Student: What surface does this nanobody cover? The target is an unannotated protein from Actinomycetota, possibly a single domain of it.

Target sequence: MLPNPLRDRFGYTANLEFYGHEDLATVLVRAAKQLALAAETQAIELIASRSRGTPRVANRLLRRVRDFALVDGAGVITAEVAKKALELYEVDSLGLDRLDKQILEALIVKFQGKPVGLSTLAVAIGEEPDTIESVVEPYLLREGLIQRTSKGRQATSLAYRHLGASESS

Starting nanobody: QLQLVESGGGLVQAGGSMRLSCAASGSISNALMGWHRQAPGKQRELVAAIVGDNTYYDDSVKGRFTISRDNTKNTVYLQMNSLKVEDTAVYYCARVDEDPYLLVYWGQGTQVTVSS

Folding the sequences together gives this model.
């Protein structure tokens, strides 16, 4: 089932309706056709796996991979081309990008693992609170990388392990 | 229209160093920029790319080449160290904008010749 694409502009609805991998791959196949892109199945699967369960992210990553393929001179988006593009854009194996990691690093390092409120976190990383709450936070919560407490957001042991950080405080 | 002008090429002995520049007529701060090369009789290949502070290098040049940029001068650089004869090629600068009105811009190229 596909979400209402008109609501993706607000970010909020897309973050409330996570897609399974197969549904994201279907979205990507259709998007690739609309962009007149030749893409291998393996490339579509790789992009889907990094799309955070979100069609908006999937479409953005596909355009990023397209841009890289144009610079690379590739006629077909292979898994190798997609991998190179994702490396350039710093999208890791969990689909975490630079903003995701900045938030986790702030929670782990800057705030030493203590719970942090949204407004404080937003100031600390230089980002809009709405982007954090509607785009980034739902995915980090879903993957178990942060948790909400009565005193704010806190990184979990999984987040420490993923970033290779020590929990010694 | 946006223009990209490469410079800094020339003749260099193997083991030497050379720095290429790509001056853009407009802002590069949000663009994906790349350096390509094309040896005689071969297909053009991506050597390095940069977007923001993130970089990518082909395995054949890792550790020897460094891509960088200066947004105040709208210029992308390719520092090439430990040059080999097989690095001989015409080097091209490329720009791709992220926006849905995507355009790919290419420079005219600068020749790099590495002599043994």
């Amino acid at each position: 089932m596909l979400p209402n694409p008109l609501r993706d502009r607000f970010g909020y609805t897309a973050n409330l309706e996570f897609y399974g991998h197969e549904d994201l791959a279907t979205v990507l196949v259709r998007a690739a056709k609309q962009l007149a892109l030749a893409a291998e199945t393996q490339a579509i699967e790789l992009i889907a796996s990094r799309s955070r369960g979100t069609p908006r992210v999937a479409n953005r990553l596909l355009r990023r991979v397209r841009d890289f393929a144009l610079v690379d001179g590739a006629g077909v988006i292979t898994a190798e081309v997609a991998k190179k593009a994702l490396e350039l854009y710093e999208v890791d194996s969990l689909g975490l990008d630079r903003l995701d990691k900045q938030i986790l690093e702030a929670l782990i390092v800057k705030f030493q693992g203590k719970p942090v409120g949204l407004s404080t976190l937003a100031v600390a990383i230089g980002e809009e609170p709405d982007t954090i709450e509607s785009v980034v936070e739902p995915y980090l919560l879903r993957e178990g990388l942060i948790q909400r407490t009565s005193k704010g957001r806190q990184a979990t042991s999984l987040a420490y392990r993923h970033l290779g950080a020590s929990e010694s405080s | 229209q946006l223009q990209l002008v490469e410079s800094g090429g020339g003749l260099v002995q193997a083991g030497g160093s050379m720095r290429l520049s790509c001056a853009a007529s407009g802002s590069i701060s949000n663009a994906l920029m790349g350096w390509h090369r094309q040896a005689p009789g071969k297909q053009r290949e991506l050597v390095a790319a940069i977007v923001g502070d993130n970089t990518y290098y082909d395995d054949s040049v890792k550790g020897r080449f460094t891509i960088s940029r200066d947004n105040t001068k709208n210029t992308v650089y390719l520092q090439m160290n430990s040059l080999k004869v097989e690095d001989t090629a015409v080097y091209y600068c490329a720009r791709v904008d992220e926006d849905p009105y995507l355009l790919v811009y290419w420079g005219q190229g600068t020749q790099v010749t590495v002599s043994s």

Tutor: A mostly helical patch, where the target's hydrophobic F68, L70, V71, L88 and Y89 lie among charged residues such as R66, D67, E87 and E90. Numbering is sequential along each chain, without an antibody scheme. All structures and outcomes here are computed, and none is confirmed by experiment.

Student: The first round makes V51→Y in CDR2 and D99→G in CDR3. What happens?

Tutor: The pair ranks lower, so the start remains the working design. The binder's V51 rests against target L88 and Y89, while its D99 has no steady contact. Tyrosine may be too bulky, but the variant cannot be placed reliably, and either change could be responsible.

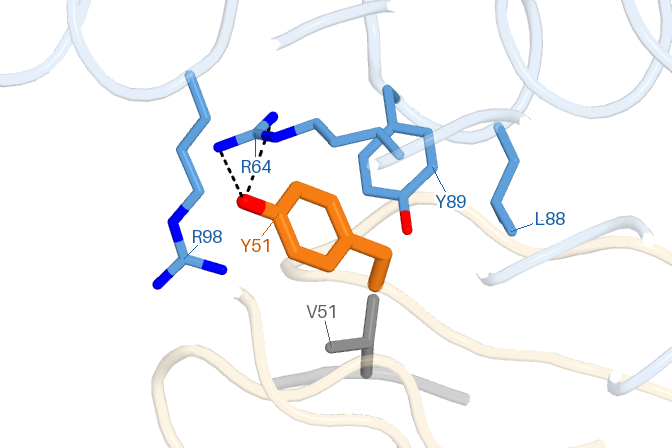
V51→Y near target L88 and Y89, with the old side chain gray, the new one orange and target residues blue. These views use one predicted model apiece and draw its polar contacts as dashes; the text goes by what most predictions agree on, which may be fewer bonds.

Student: What about N54→H with T55→M, both in CDR2?

Tutor: Predicted binding is weaker. N54 lies against target L88 and E90, and T55 only grazes L88. Larger side chains might crowd that spot, though no dependable pose shows it.

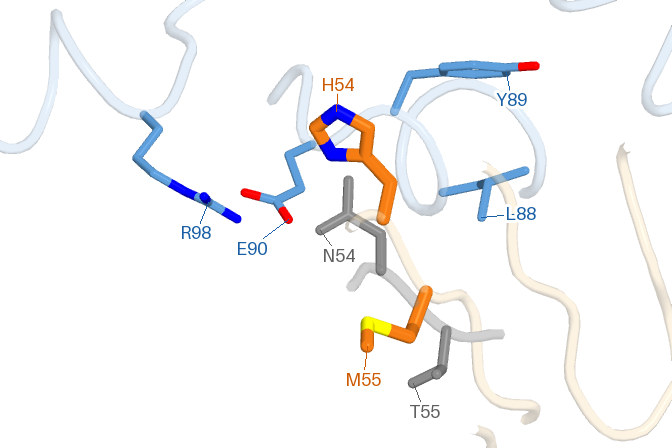
N54→H and T55→M beside target L88 and E90.

Student: And V51→Y with E98→D in CDR3?

Tutor: That is predicted to be deleterious. The binder's E98 forms a salt bridge with target R64, which the shorter aspartate may struggle to reach. The new arrangement is uncertain, however, and the tyrosine could equally be at fault.

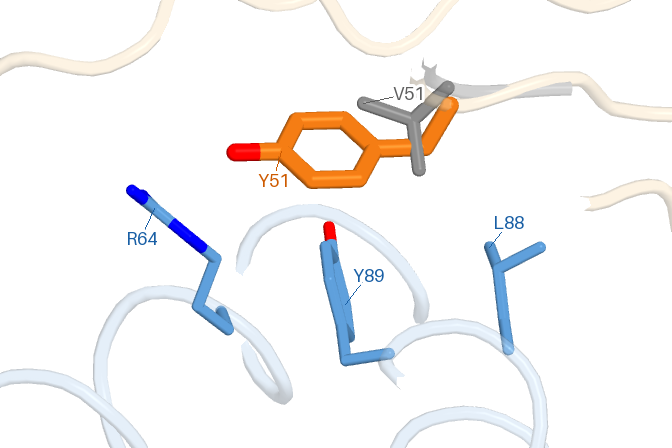
V51→Y with target R64, L88 and Y89.

Student: How does N54→E fare alone?

Tutor: It ranks lower, with no trustworthy placement. Glutamate is longer than asparagine and would bring negative charge toward target E90, so crowding and repulsion are both plausible.

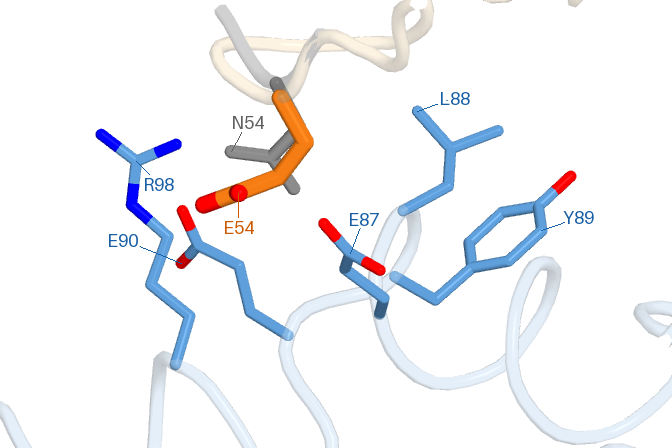
N54→E laid onto the earlier design's pose, near target E87, L88 and E90.

Student: Next, L32→N in CDR1 with D53→R in CDR2?

Tutor: Together they are predicted to be harmful. L32 sits against target D67 and V71, and D53 brushes the target's R98. The variant's contacts are unresolved, but asparagine gives up hydrophobic surface and arginine could repel that R98.

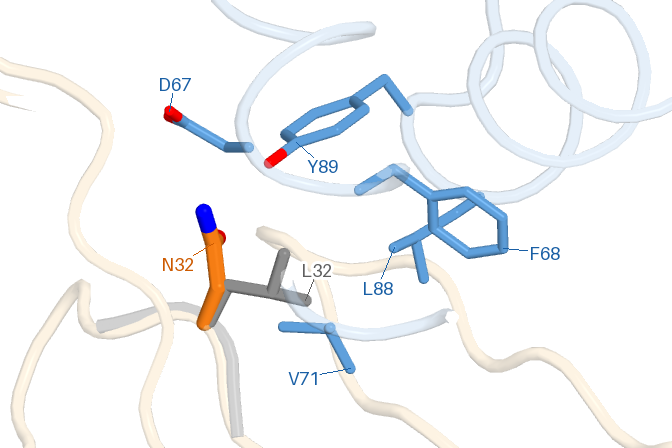
L32→N overlaid on the earlier design's pose, near target D67 and V71.

Student: What do D97→N and L102→W do in CDR3?

Tutor: They are predicted to be neutral and are not kept. Position 97 has no consistent target contact either way, and tryptophan meets target R66 and L70 just as leucine does. There seems to be room for a ring, with no evident gain.

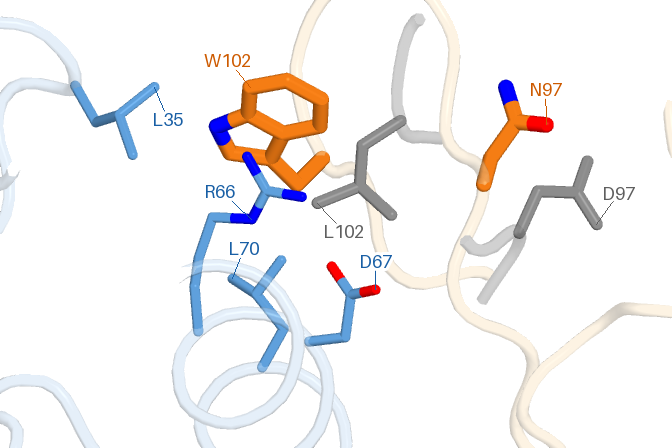
L102→W and D97→N with target R66, D67 and L70.

Student: Suppose V51→Y comes with V96→G in CDR3?

Tutor: Predicted binding is weaker. V96 nestles against target D67, L70 and V71, and glycine has no side chain to fill that space. Without a reliable pose or a separate test, its share of the loss is unknown.

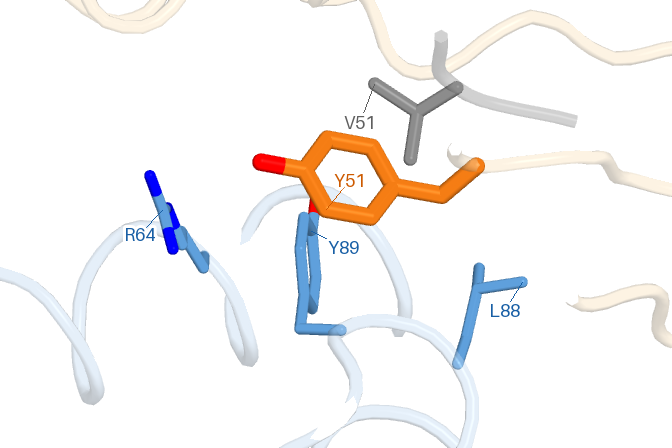
V51→Y shown against target R64, L88 and Y89.

Student: Does Y56→L in CDR2 matter?

Tutor: It is predicted to be harmless, though the working design keeps tyrosine. Leucine retains the contacts with target F68, K84, E87 and L88, while the binder's framework L46 loses touch with target D72. Hydrophobic bulk apparently suffices here without a ring.

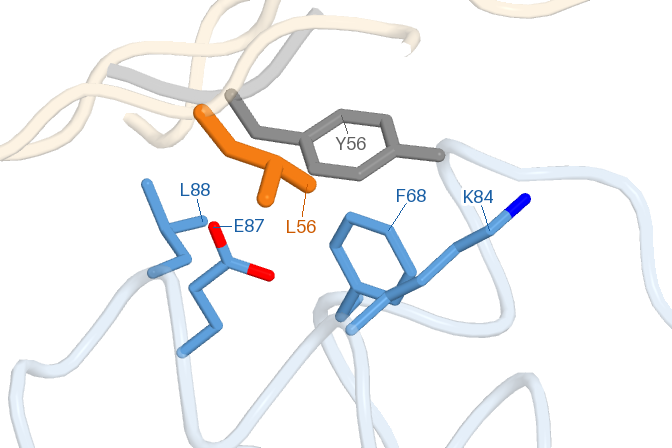
Y56→L among target F68, K84, E87 and L88.

Student: And V51→W by itself?

Tutor: This ranks lower. Valine's fit against target L88 and Y89 gives way to an uncertain pose. Since this change stands alone, it suggests limited room at 51, consistent with every pair containing V51→Y.

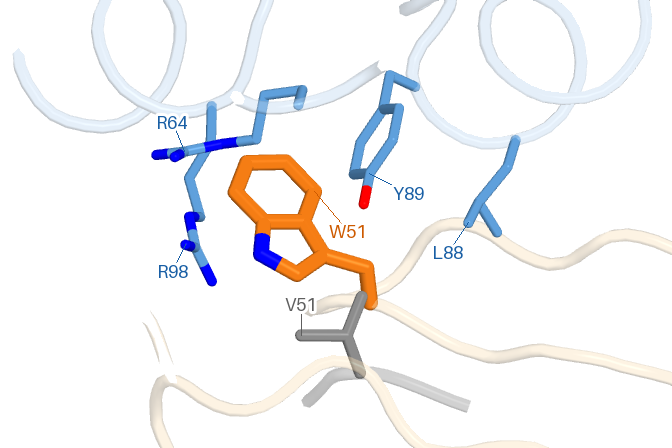
V51→W next to target L88 and Y89.

Student: What of L32→F with Y56→A?

Tutor: The combination is predicted to be deleterious, and no convincing complex emerges. Alanine would remove most of the side chain covering target F68 and L88, while phenylalanine might crowd target D67 and V71. The two effects cannot be separated.

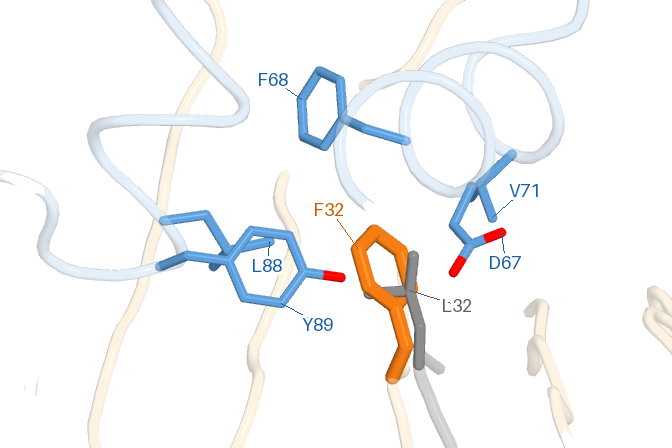
L32→F near target D67, F68 and V71.

Student: How about V51→Y with N54→K?

Tutor: It ranks below the working design. Lysine could in principle pair with target E90, but there is no reliable pose to support that. Both changes add bulk beside target L88, which may be the difficulty.

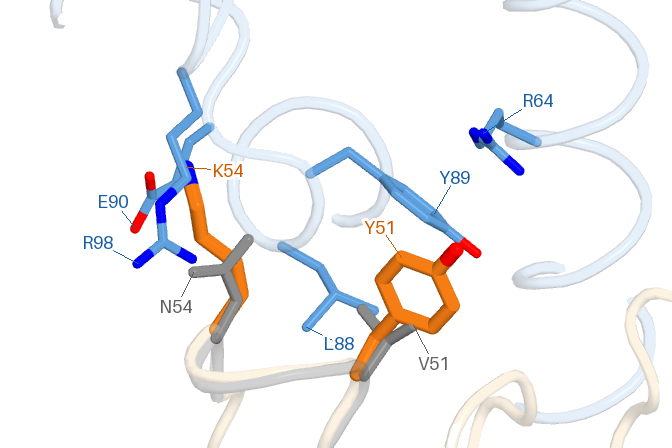
N54→K and V51→Y laid onto the earlier design's pose, near target L88, Y89 and E90.

Student: Then Y56→K with E98→Q?

Tutor: Modelled binding is weaker, and the placement is unclear. Lysine would put a charge against the target's hydrophobic F68 and L88, and glutamine cannot keep the salt bridge to target R64. Either could contribute.

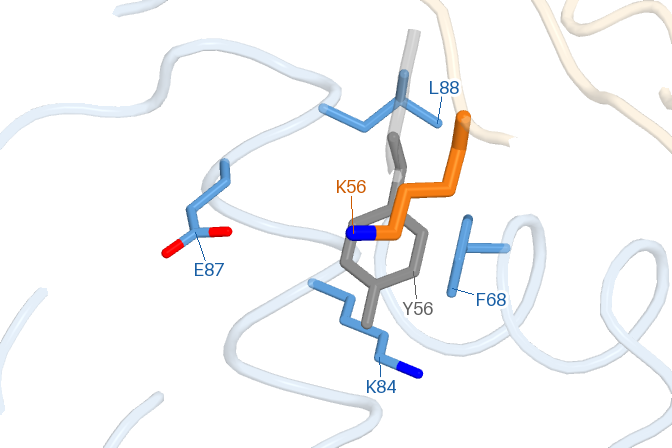
Y56→K facing target F68, K84, E87 and L88.

Student: What does N54→G do?

Tutor: It is predicted to be strongly beneficial, and this variant becomes the working design. Glycine only skims target L88 and E90, where asparagine leaned on them, yet the binder's L32 and A49 now reach L88. Removing the side chain, or freeing the backbone, probably lets neighbouring residues settle closer. That would fit the poorer results of variants carrying histidine, glutamate or lysine here.

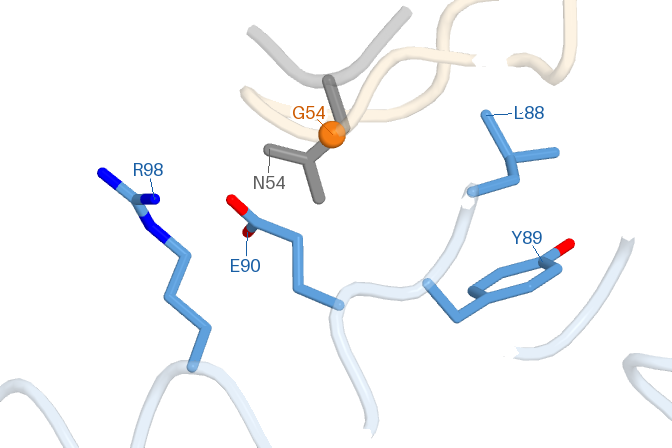
N54→G beside target L88, Y89 and E90.

Student: On that background, how does L32→S fare?

Tutor: Predicted binding is far weaker. In the working design, L32 spans target D67, V71, L88 and Y89. Small, polar serine presumably cannot bridge them, and the variant has no dependable pose. Leucine stays.

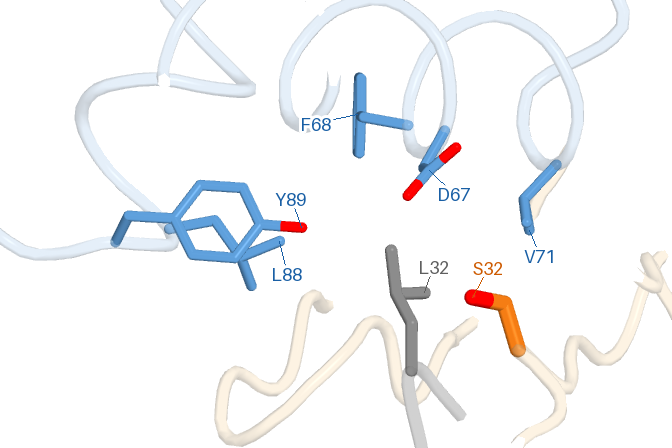
L32→S with target D67, V71, L88 and Y89.

Student: And V96→W?

Tutor: It ranks far lower and is dropped. Valine touches target D67 and V71, whereas tryptophan keeps only V71. The binder's L32 also loses D67 and V71, and its L102 loses target R66, as though the large ring wedges the surfaces apart.

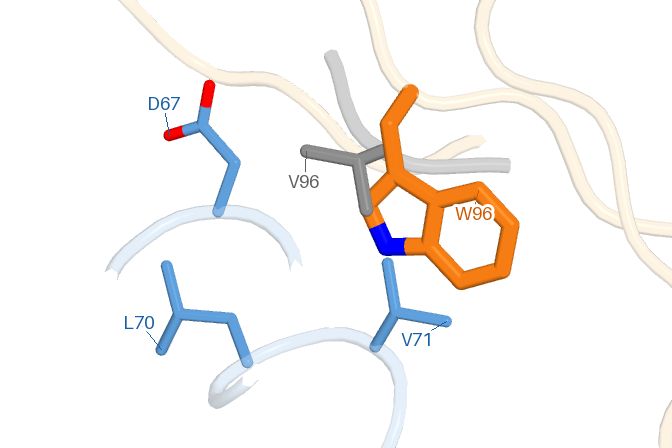
V96→W near target D67, L70 and V71.

Student: What about V96→L with E98→R?

Tutor: The pair is predicted to be helpful, and both are kept. Leucine holds target D67 and trades V71 for L70, while the binder's V104 picks up V71. In the previous working design, the binder's E98 sits near the similarly negative target D67. Arginine forms a salt bridge there instead, although it approaches the target's positive R66. Improved packing and charge matching are both plausible, but neither change is isolated.

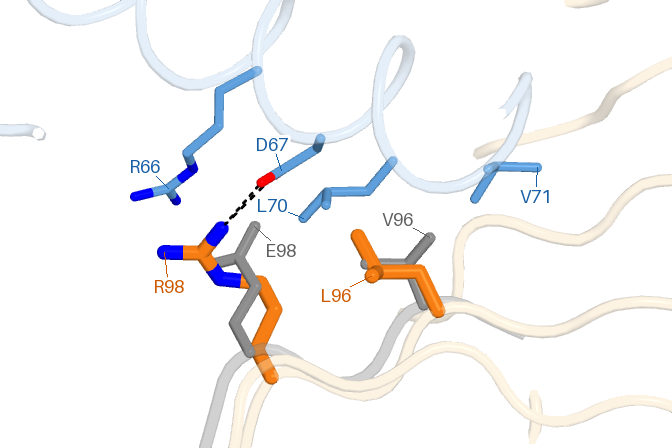
V96→L and E98→R with target R66, D67, L70 and V71.

Student: Which design is best overall?

Tutor: The one carrying N54→G, V96→L and E98→R. It ranks far higher than the start, with moderate confidence in its predicted interface.

Final nanobody: QLQLVESGGGLVQAGGSMRLSCAASGSISNALMGWHRQAPGKQRELVAAIVGDGTYYDDSVKGRFTISRDNTKNTVYLQMNSLKVEDTAVYYCARLDRDPYLLVYWGQGTQVTVSS

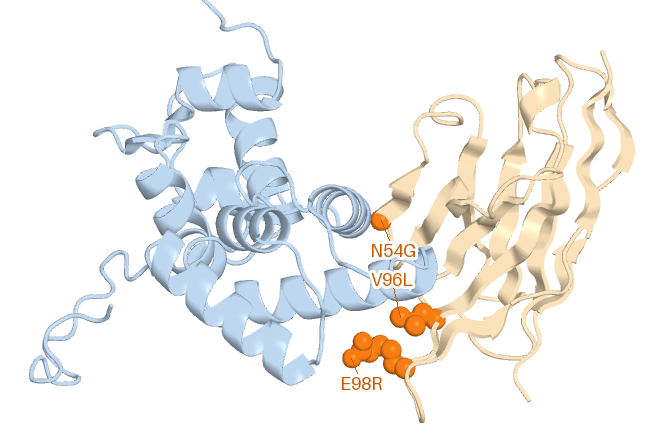
The whole final complex, with the target pale blue, the binder pale orange and side chains that differ from the start as orange spheres.

Student: So what does this target want from a binder?

Tutor: The predictions favor moderately sized hydrophobic side chains over its helices: leucine at binder position 32 bridging target V71 and L88, valine at 51 against L88 and Y89, and valine or leucine at 96 beside D67. Position 56 accepts tyrosine or leucine, and 102 appears to take leucine or tryptophan. Glycine at 54 gives the clearest gain.

Around that core, the final model pairs binder R98 with target D67, binder D53 with target R98, and binder K62 with target E87, while the binder's H36 hydrogen-bonds to the backbone of target V71. None of these polar contacts is tested alone.

The predictions argue against large rings at 51, tryptophan at 96, small polar residues at 32 and larger side chains at 54. More tentatively, since they appear only in paired changes, alanine and lysine at 56 are disfavored too.